# Side-chain replacements in a nanobody against an Immunity protein 63 domain

The starting design was a nanobody (VHH) modelled against an Immunity protein 63 domain-containing protein from Eubacteriales.

Target sequence: MLDTRYYEGYEGEGEVKVWSEENGNEDGIVIWIGFFNTILEGCFSSEFQKNGIIECYFNQDGFYDEKWEMKYPHIVLEELKRFNEKLLDTRNEEIIKKSKEVVEQLVSFINMAVRNEKNIYVEYD

Starting nanobody: QVQLVETGGGLVQPGGSLRLSCAASGFDFSKAVMGWARQVPGKGLEWVSYIYKETTATYQDSVKGRFTISRDNAKSTVYLQMNSLKPEDTAVYYCATRTGFSSSERPTRSWGQGTQVTVSS

Structure prediction before any mutation:
């Protein structure tokens, strides 16, 4: 089951899907690219971590051209834990609020997928 | 129309220093992530350092403490101060940009032509 709450109202714009496979179906979260970019901004840190989602974002291949497998989900969890709204350029309260909610949902989803020994993928569409 | 022009490369002895500069035009420099990547002979392209805003910078482990990235938004220029250079730092260094995090669009990436840094006795 895909949670689409964070893409609703943004149809026609870019989306990022964070998902795992469950019995031949997709389970995960569909996120408006604006919330996703906001999350990455808030997680940007002087403590660069190889194999994380921030590195993937800056990588030439990234997740924008093809599906990215989150091989080290604990690194991504550490990155999301650093989310700091003081780093954000936006002053839009709704974007900030929704981005914080998405961070919490991503952490919950990733922890669940790891506990269930599922592979996690990130995909731009 | 995005244009990135690197300068400051050259030949230097181990333990020496160089300062790379990258003059940028054709985009909103102050809202972009700026960075440096390098092409090491016989290896793929690797990221060296990124900077967002004036104070939020990150470095790969092999250069941390030796290299410093900085930017001057008024001059649309990003710098890489490279100290305590080692032979393994020999590479073509590329200035790079990616659109800022606050965009609701797919980020784009542009590269400069590169500048050669050679660390050799």
């Amino acid at each position: 089951m895909l949670d689409t709450r964070y893409y609703e109202g943004y149809e026609g714009e870019g989306e990022v899907k964070v998902w795992s496979e469950e019995n031949g179906n997709e389970d995960g979260i569909v996120i408006w690219i604006g919330f996703f970019n906001t999350i990455l901004e808030g997680c940007f840190s002087s403590e660069f971590q190889k194999n994380g989602i921030i590195e993937c974002y800056f990588n030439q291949d990234g997740f924008y051209d093809e599906k990215w497998e989150m091989k080290y989900p604990h690194i991504v969890l550490e990155e999301l834990k650093r989310f700091n709204e003081k780093l954000l350029d936006t002053r839009n309260e709704e974007i900030i609020k929704k981005s914080k909610e998405v961070v919490e949902q991503l952490v919950s989803f990733i922890n669940m997928a790891v506990r269930n020994e599922k592979n996690i993928y990130v995909e731009y569409d | 129309q995005v244009q990135l022009v690197e300068t400051g490369g050259g030949l230097v002895q181990p333990g020496g220093s160089l300062r790379l500069s990258c003059a940028a035009s054709g985009f909103d420099f102050s809202k972009a992530v700026m960075g440096w990547a390098r092409q090491v002979p016989g290896k793929g392209l690797e990221w060296v350092s990124y900077i967002y805003k004036e104070t939020t910078a990150t470095y790969q482990d092999s250069v941390k403490g030796r290299f410093t990235i900085s930017r001057d938004n008024a001059k649309s220029t990003v710098y890489l101060q490279m100290n305590s250079l080692k032979p393994e730092d020999t590479a073509v260094y590329y200035c790079a940009t990616r659109t800022g995090f606050s965009s609701s669009e797919r980020p784009t990436r542009s590269w400069g032509q590169g500048t050669q840094v050679t660390v050799s006795s």

The nanobody sat across an aromatic surface formed by target Phe44, Phe48, Tyr57 and Phe58. Its CDR2 loop made polar contacts with target Glu41, while CDR3 reached toward Trp32, Tyr64 and Tyr124. Numbering is sequential along each chain and follows no antibody scheme. All structures and effects on binding were computed, and none was tested experimentally.

## Y50K

Binder Tyr50, in CDR2, rested against target Phe58 and was replaced by lysine. The calculation strongly disfavored this candidate relative to the starting design. No reliable pose emerged, plausibly because a flexible, charged side chain was a poor substitute for a ring on this aromatic surface.

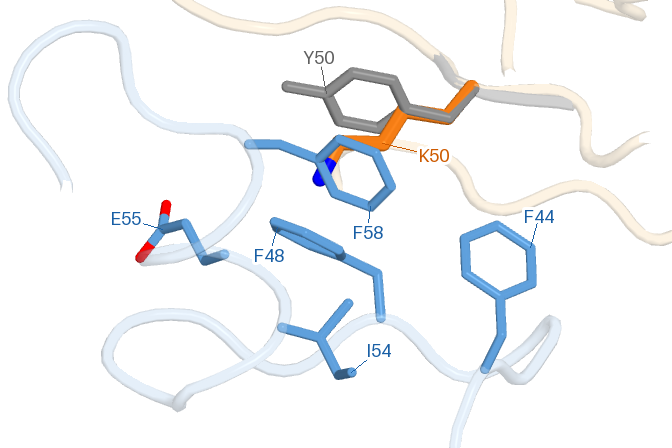
Y50K laid onto the earlier pose, with the old side chain gray, the new one orange and target residues, including Phe44, Phe48 and Phe58, blue. Throughout, dashed lines are the polar contacts of just the one model drawn; the description keeps to bonds found in a majority of the models.

## R106L

Leucine replaced CDR3 Arg106, which lay against target Tyr64 and Tyr124 and formed a salt bridge with Asp65. The calculation showed no clear preference, so arginine stayed. Leucine still touched both tyrosines, and a new salt bridge between binder Arg109 and target Asp61 may have offset the lost one.

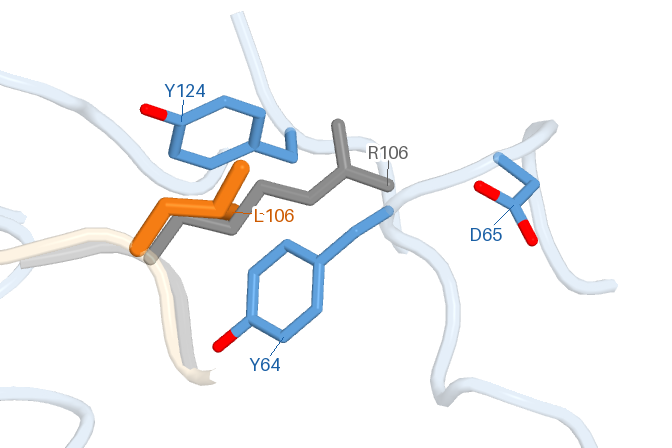
R106L beside target Tyr64, Asp65 and Tyr124.

## V33L and E105S

CDR1 Val33, in contact with target Phe58, became leucine, while CDR3 Glu105, which only grazed target Ile33 and Asn37, became serine. The pair was neither favored nor disfavored and was set aside. Leu33 also reached target Phe44, and the Ser105 backbone hydrogen-bonded to Asn37, but binder Lys53 lost its salt bridge to target Glu41. These changes may have cancelled out.

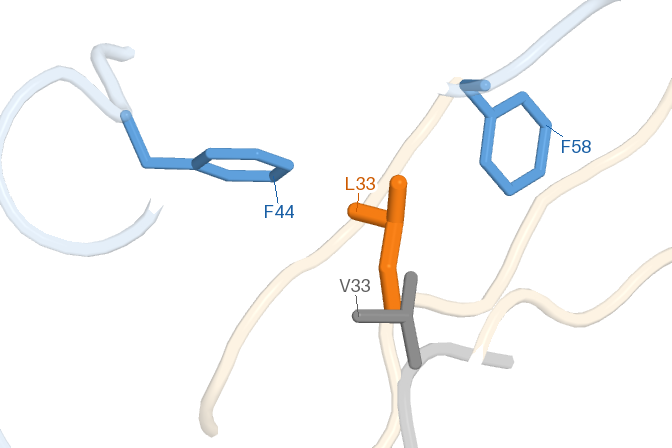
V33L beside target Phe44 and Phe58.

## G100F and E105F

Phenylalanine replaced both Gly100 and Glu105 in CDR3. The glycine had made marginal contact with target Tyr57, and the glutamate with Ile33 and Asn37. This candidate was disfavored by the calculation and could not be placed with confidence. Added bulk or lost glycine flexibility might have disturbed the loop, but neither replacement could be blamed individually.

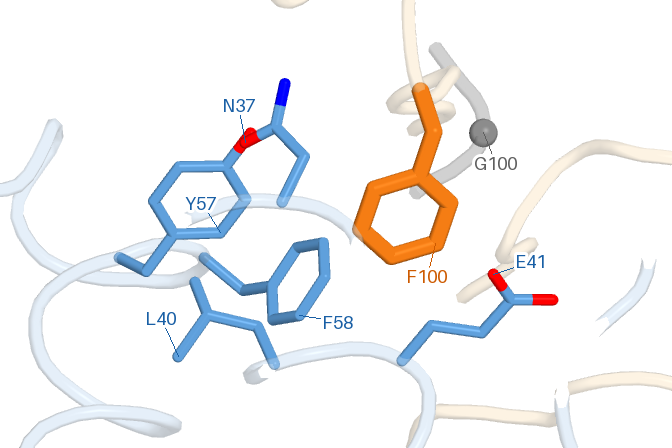
G100F among target Asn37, Leu40, Glu41, Tyr57 and Phe58.

## Y50K and T56N

Lysine again replaced binder Tyr50, next to target Phe58, and asparagine replaced CDR2 Thr56, which touched target Phe44. The combination was strongly disfavored, and its pose was uncertain. Since Y50K alone had behaved similarly, lysine probably sufficed to explain the result, leaving the effect of T56N unresolved.

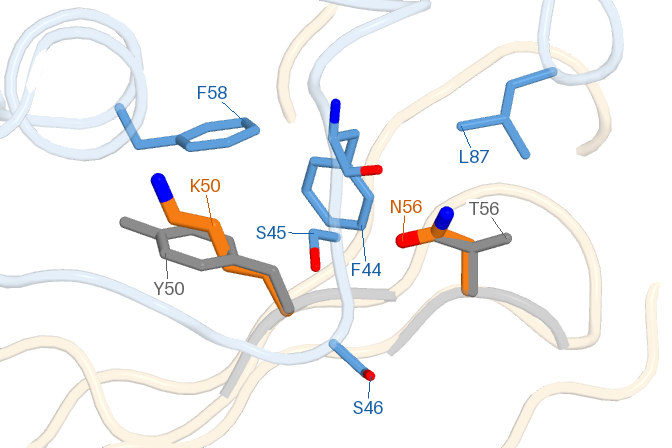
Y50K and T56N laid onto the earlier pose, near target Phe44, Ser45, Ser46, Phe58 and Leu87.

## F101G

CDR3 Phe101 nestled among target Leu40, Glu41, Phe44, Tyr57 and Phe58, and its replacement by glycine removed the side chain entirely. The calculation disfavored the change. No dependable pose was obtained, although an unfilled hydrophobic space and a looser loop were reasonable explanations.

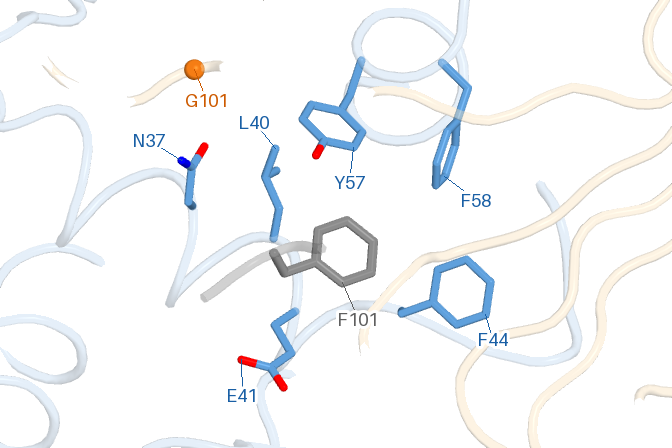
F101G laid onto the earlier pose, near target Leu40, Glu41, Phe44, Tyr57 and Phe58.

## F101L

The same binder ring, seated against target Phe44, Tyr57 and their neighbors, was next exchanged for leucine. The result was about even, and the starting design remained the best design so far. Leu101 retained contact with target Leu40, Phe44 and Tyr57, suggesting that an aliphatic side chain could supply the packing that mattered.

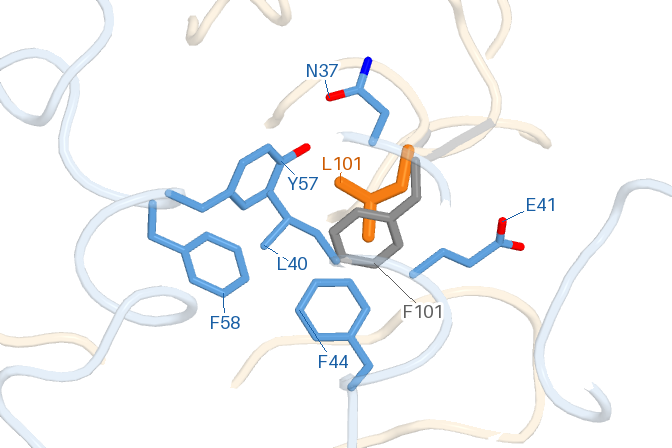
F101L among target Leu40, Glu41, Phe44, Tyr57 and Phe58.

## T58A and R109S

CDR2 Thr58, lying against target Ser46 and Phe48, became alanine. CDR3 Arg109, which touched target Phe58 and hydrogen-bonded to its backbone, became serine. Favored by the calculation, this candidate became the best design so far, and both replacements were carried forward.

Ala58 preserved the threonine's contacts, Ser109 hydrogen-bonded to target Asp61, and the backbone of binder Glu105 gained a hydrogen bond to target Asn37. Smaller side chains may have let the loops settle more comfortably, though neither replacement was tried alone.

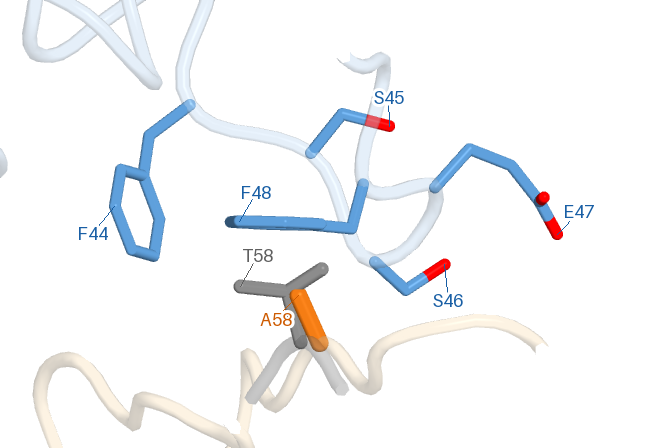
T58A beside the target loop from Phe44 to Phe48.

## Y52V

Valine replaced CDR2 Tyr52, which hydrogen-bonded to target Glu41 and leaned against both that residue and Phe44. The replacement was disfavored. Val52 kept only the Phe44 contact, and binder Thr99 lost a backbone hydrogen bond to target Tyr57. Tyrosine's reach and hydroxyl probably suited this boundary between acidic and hydrophobic surfaces.

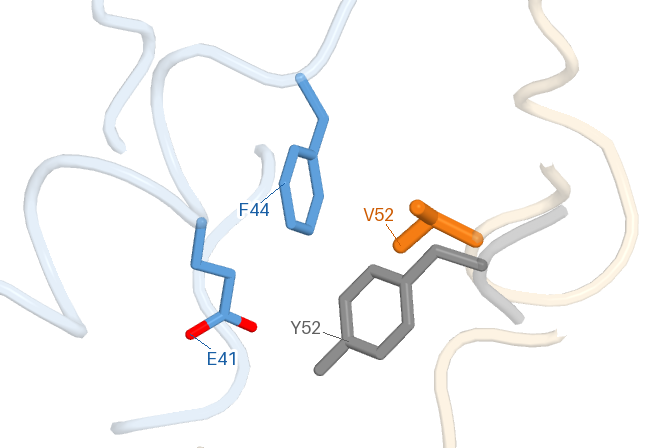
Y52V beside target Glu41 and Phe44.

## R98V

CDR3 Arg98, which by this stage lay along target Tyr57 and Phe58, was changed to valine. The calculation favored the replacement, and it joined T58A and R109S in the best design so far.

Val98 touched only target Phe58. Binder Arg106 gained a hydrogen bond to the backbone of target Gln60, and binder Ser109 gained bonds to target Phe58 and Gln60. Some contacts disappeared, including the bond from Arg106 to the backbone of target Tyr64. A compact hydrophobic residue may have allowed CDR3 to rearrange to its overall advantage.

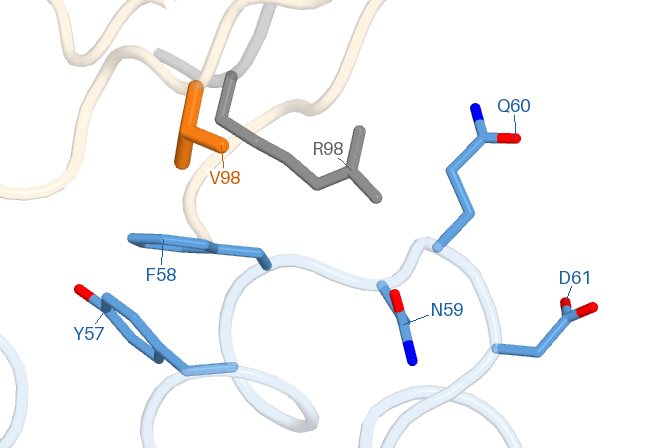
R98V beside the target segment from Tyr57 to Asp61.

## V33I

Binder Val33, now touching target Phe44 and Phe58, was lengthened to isoleucine. This small addition was strongly disfavored by the calculation. Ile33 retained both neighbors, while binder Arg106 lost its bond to target Gln60 and binder Pro107 gained contact with target Asn37. The contacts did not explain so large a penalty. Because leucine had been tolerated alongside E105S in the starting design, shape or context may have mattered more than size.

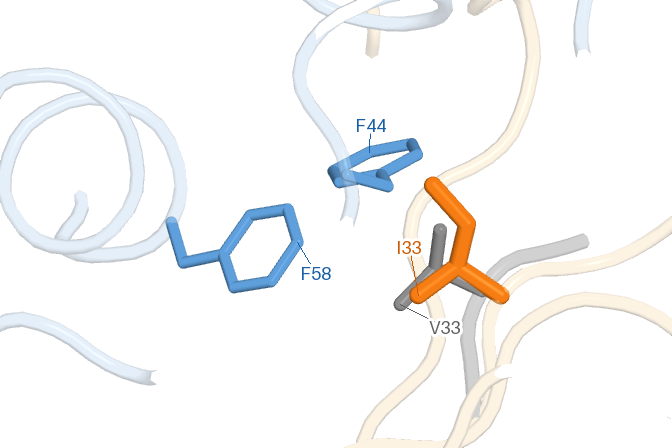
V33I beside target Phe44 and Phe58.

## S104N

Asparagine replaced CDR3 Ser104, which hydrogen-bonded to target Glu13 and rested on Trp32. The calculation disfavored this candidate. Asn104 made the same contacts, but the bond between binder Arg106 and target Gln60 was again absent, so the larger side chain may have shifted the loop.

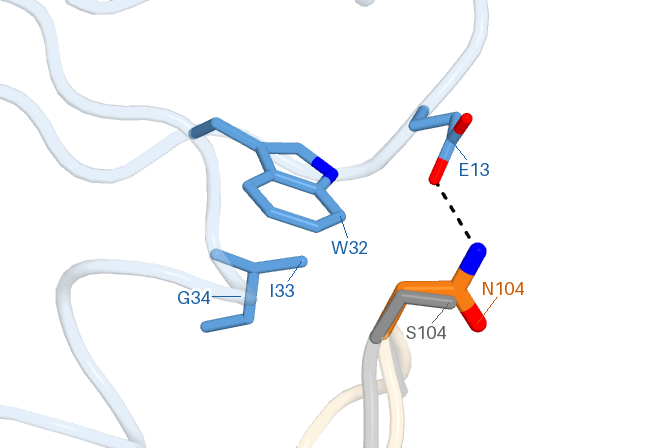
S104N near target Glu13, Trp32, Ile33 and Gly34.

## A58T and V98Q

Binder Ala58, against target Ser46 and Phe48, was returned to threonine, and binder Val98, against target Phe58, became glutamine. Together they were strongly disfavored.

Gln98 still touched target Phe58, but Thr58 no longer reached Phe48. Binder Tyr50 lost its Phe48 contact and its hydrogen bond to target Ser45, and framework Trp47 parted from target Phe58. These losses probably outweighed new contacts made by binder Phe101 and Arg106, although the effects of the two replacements could not be separated.

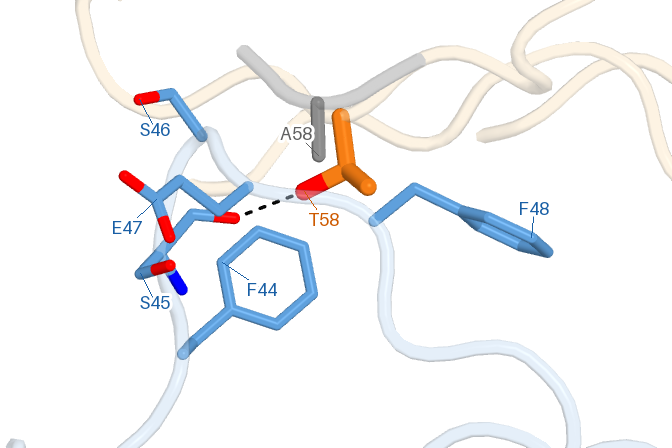
A58T beside the target loop from Phe44 to Phe48.

## F101V

Binder Phe101, then contacting target Glu41, Phe44 and Tyr57, was replaced by valine. This candidate was favored and was carried forward as the best design so far.

Val101 stayed against target Phe44 and Tyr57. Binder Lys53 gained a salt bridge with target Glu41, and Gln60 of the binder framework met target Lys50. Taken with the earlier glycine and leucine results, this suggested that the position needed some hydrophobic bulk but no ring. The shorter side chain may also have left Glu41 freer to pair with lysine.

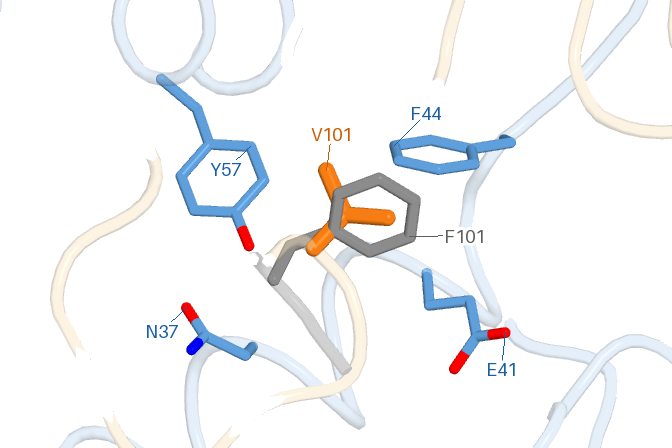
F101V among target Asn37, Glu41, Phe44 and Tyr57.

## V98P

Proline replaced binder Val98, which sat against target Phe58. The calculation strongly disfavored it. Pro98 preserved that contact, but binder Lys53 traded its salt bridges with target Glu41 and Asp89 for a hydrogen bond to the Leu87 backbone. Proline restricts the backbone and lacks an amide hydrogen, so it may have distorted the base of CDR3 and altered how the nanobody sat.

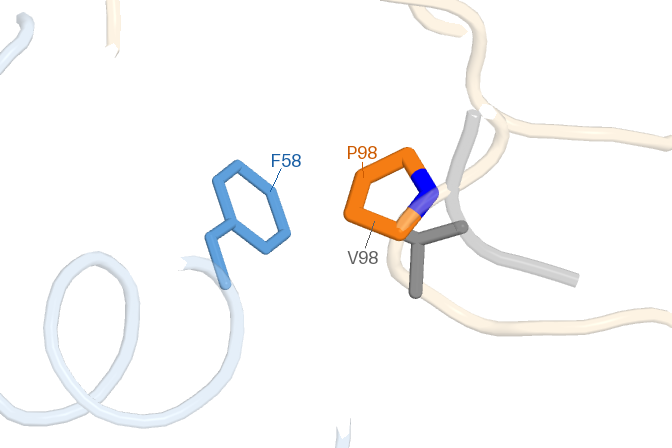
V98P beside target Phe58.

## Y50F

Binder Tyr50 now lay among target Phe44, Phe48 and Phe58 and hydrogen-bonded to the Ser45 backbone. Replacing it with phenylalanine removed only the hydroxyl. The candidate was disfavored by the calculation. Phe50 kept target Phe48 and Phe58 but lost the hydrogen bond and the Phe44 contact. Alongside the lysine result, this implied that both ring and hydroxyl contributed.

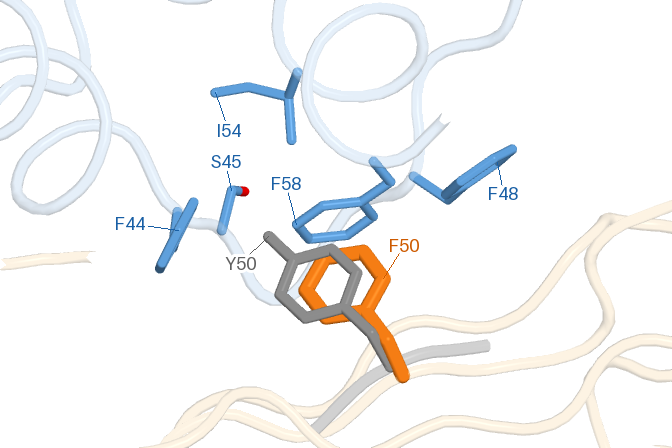
Y50F among target Phe44, Ser45, Phe48, Ile54 and Phe58.

## The design carrying T58A, R98V, F101V and R109S

The best design overall combined T58A, R98V, F101V and R109S. The calculation strongly favored it over the starting design, and its interface was predicted with confidence.

Final nanobody: QVQLVETGGGLVQPGGSLRLSCAASGFDFSKAVMGWARQVPGKGLEWVSYIYKETTAAYQDSVKGRFTISRDNAKSTVYLQMNSLKPEDTAVYYCATVTGVSSSERPTSSWGQGTQVTVSS

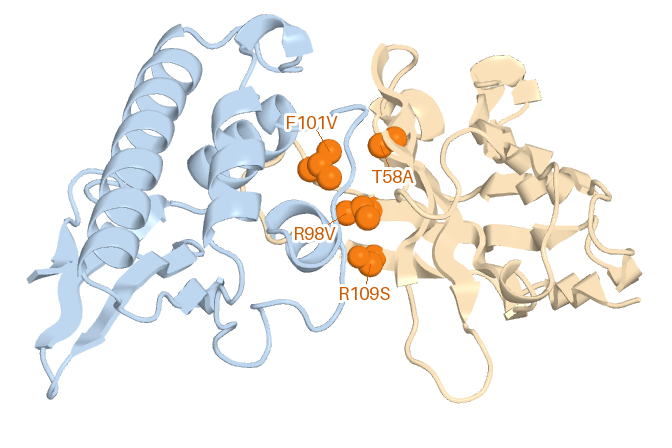
The whole final complex, with the target pale blue, the binder pale orange and the side chains that differ from the start as orange spheres.

## What the predictions favored against this target

The modelled interface centered on target Phe44, Phe48, Tyr57 and Phe58, covered by binder Val33, Trp47, Tyr50, Tyr52, Ala58, Val98 and Val101. The predictions favored tyrosine at binder positions 50 and 52, where it combined packing with a hydrogen bond, and compact, hydrophobic valine at 98 and 101. Valine also suited position 33, as serine did 104, while the small Ala58 and Ser109 were favored as a pair.

Around this core, binder Lys31 and Lys53 paired with acidic target residues, and CDR3 hydrogen-bonded to target Asn37, Phe58 and Gln60. Several disfavored candidates kept their local contacts while losing polar ones elsewhere, so local fit alone was a poor guide.

In the binder, the predictions argued against lysine or phenylalanine at 50, valine at 52, isoleucine at 33, proline at 98, glycine at 101 and asparagine at 104. They also disfavored paired phenylalanines at 100 and 105, and Thr58 combined with Gln98. Overall, they favored modest hydrophobic side chains on the target's aromatic surface, with the hydrogen-bonding tyrosines left in place.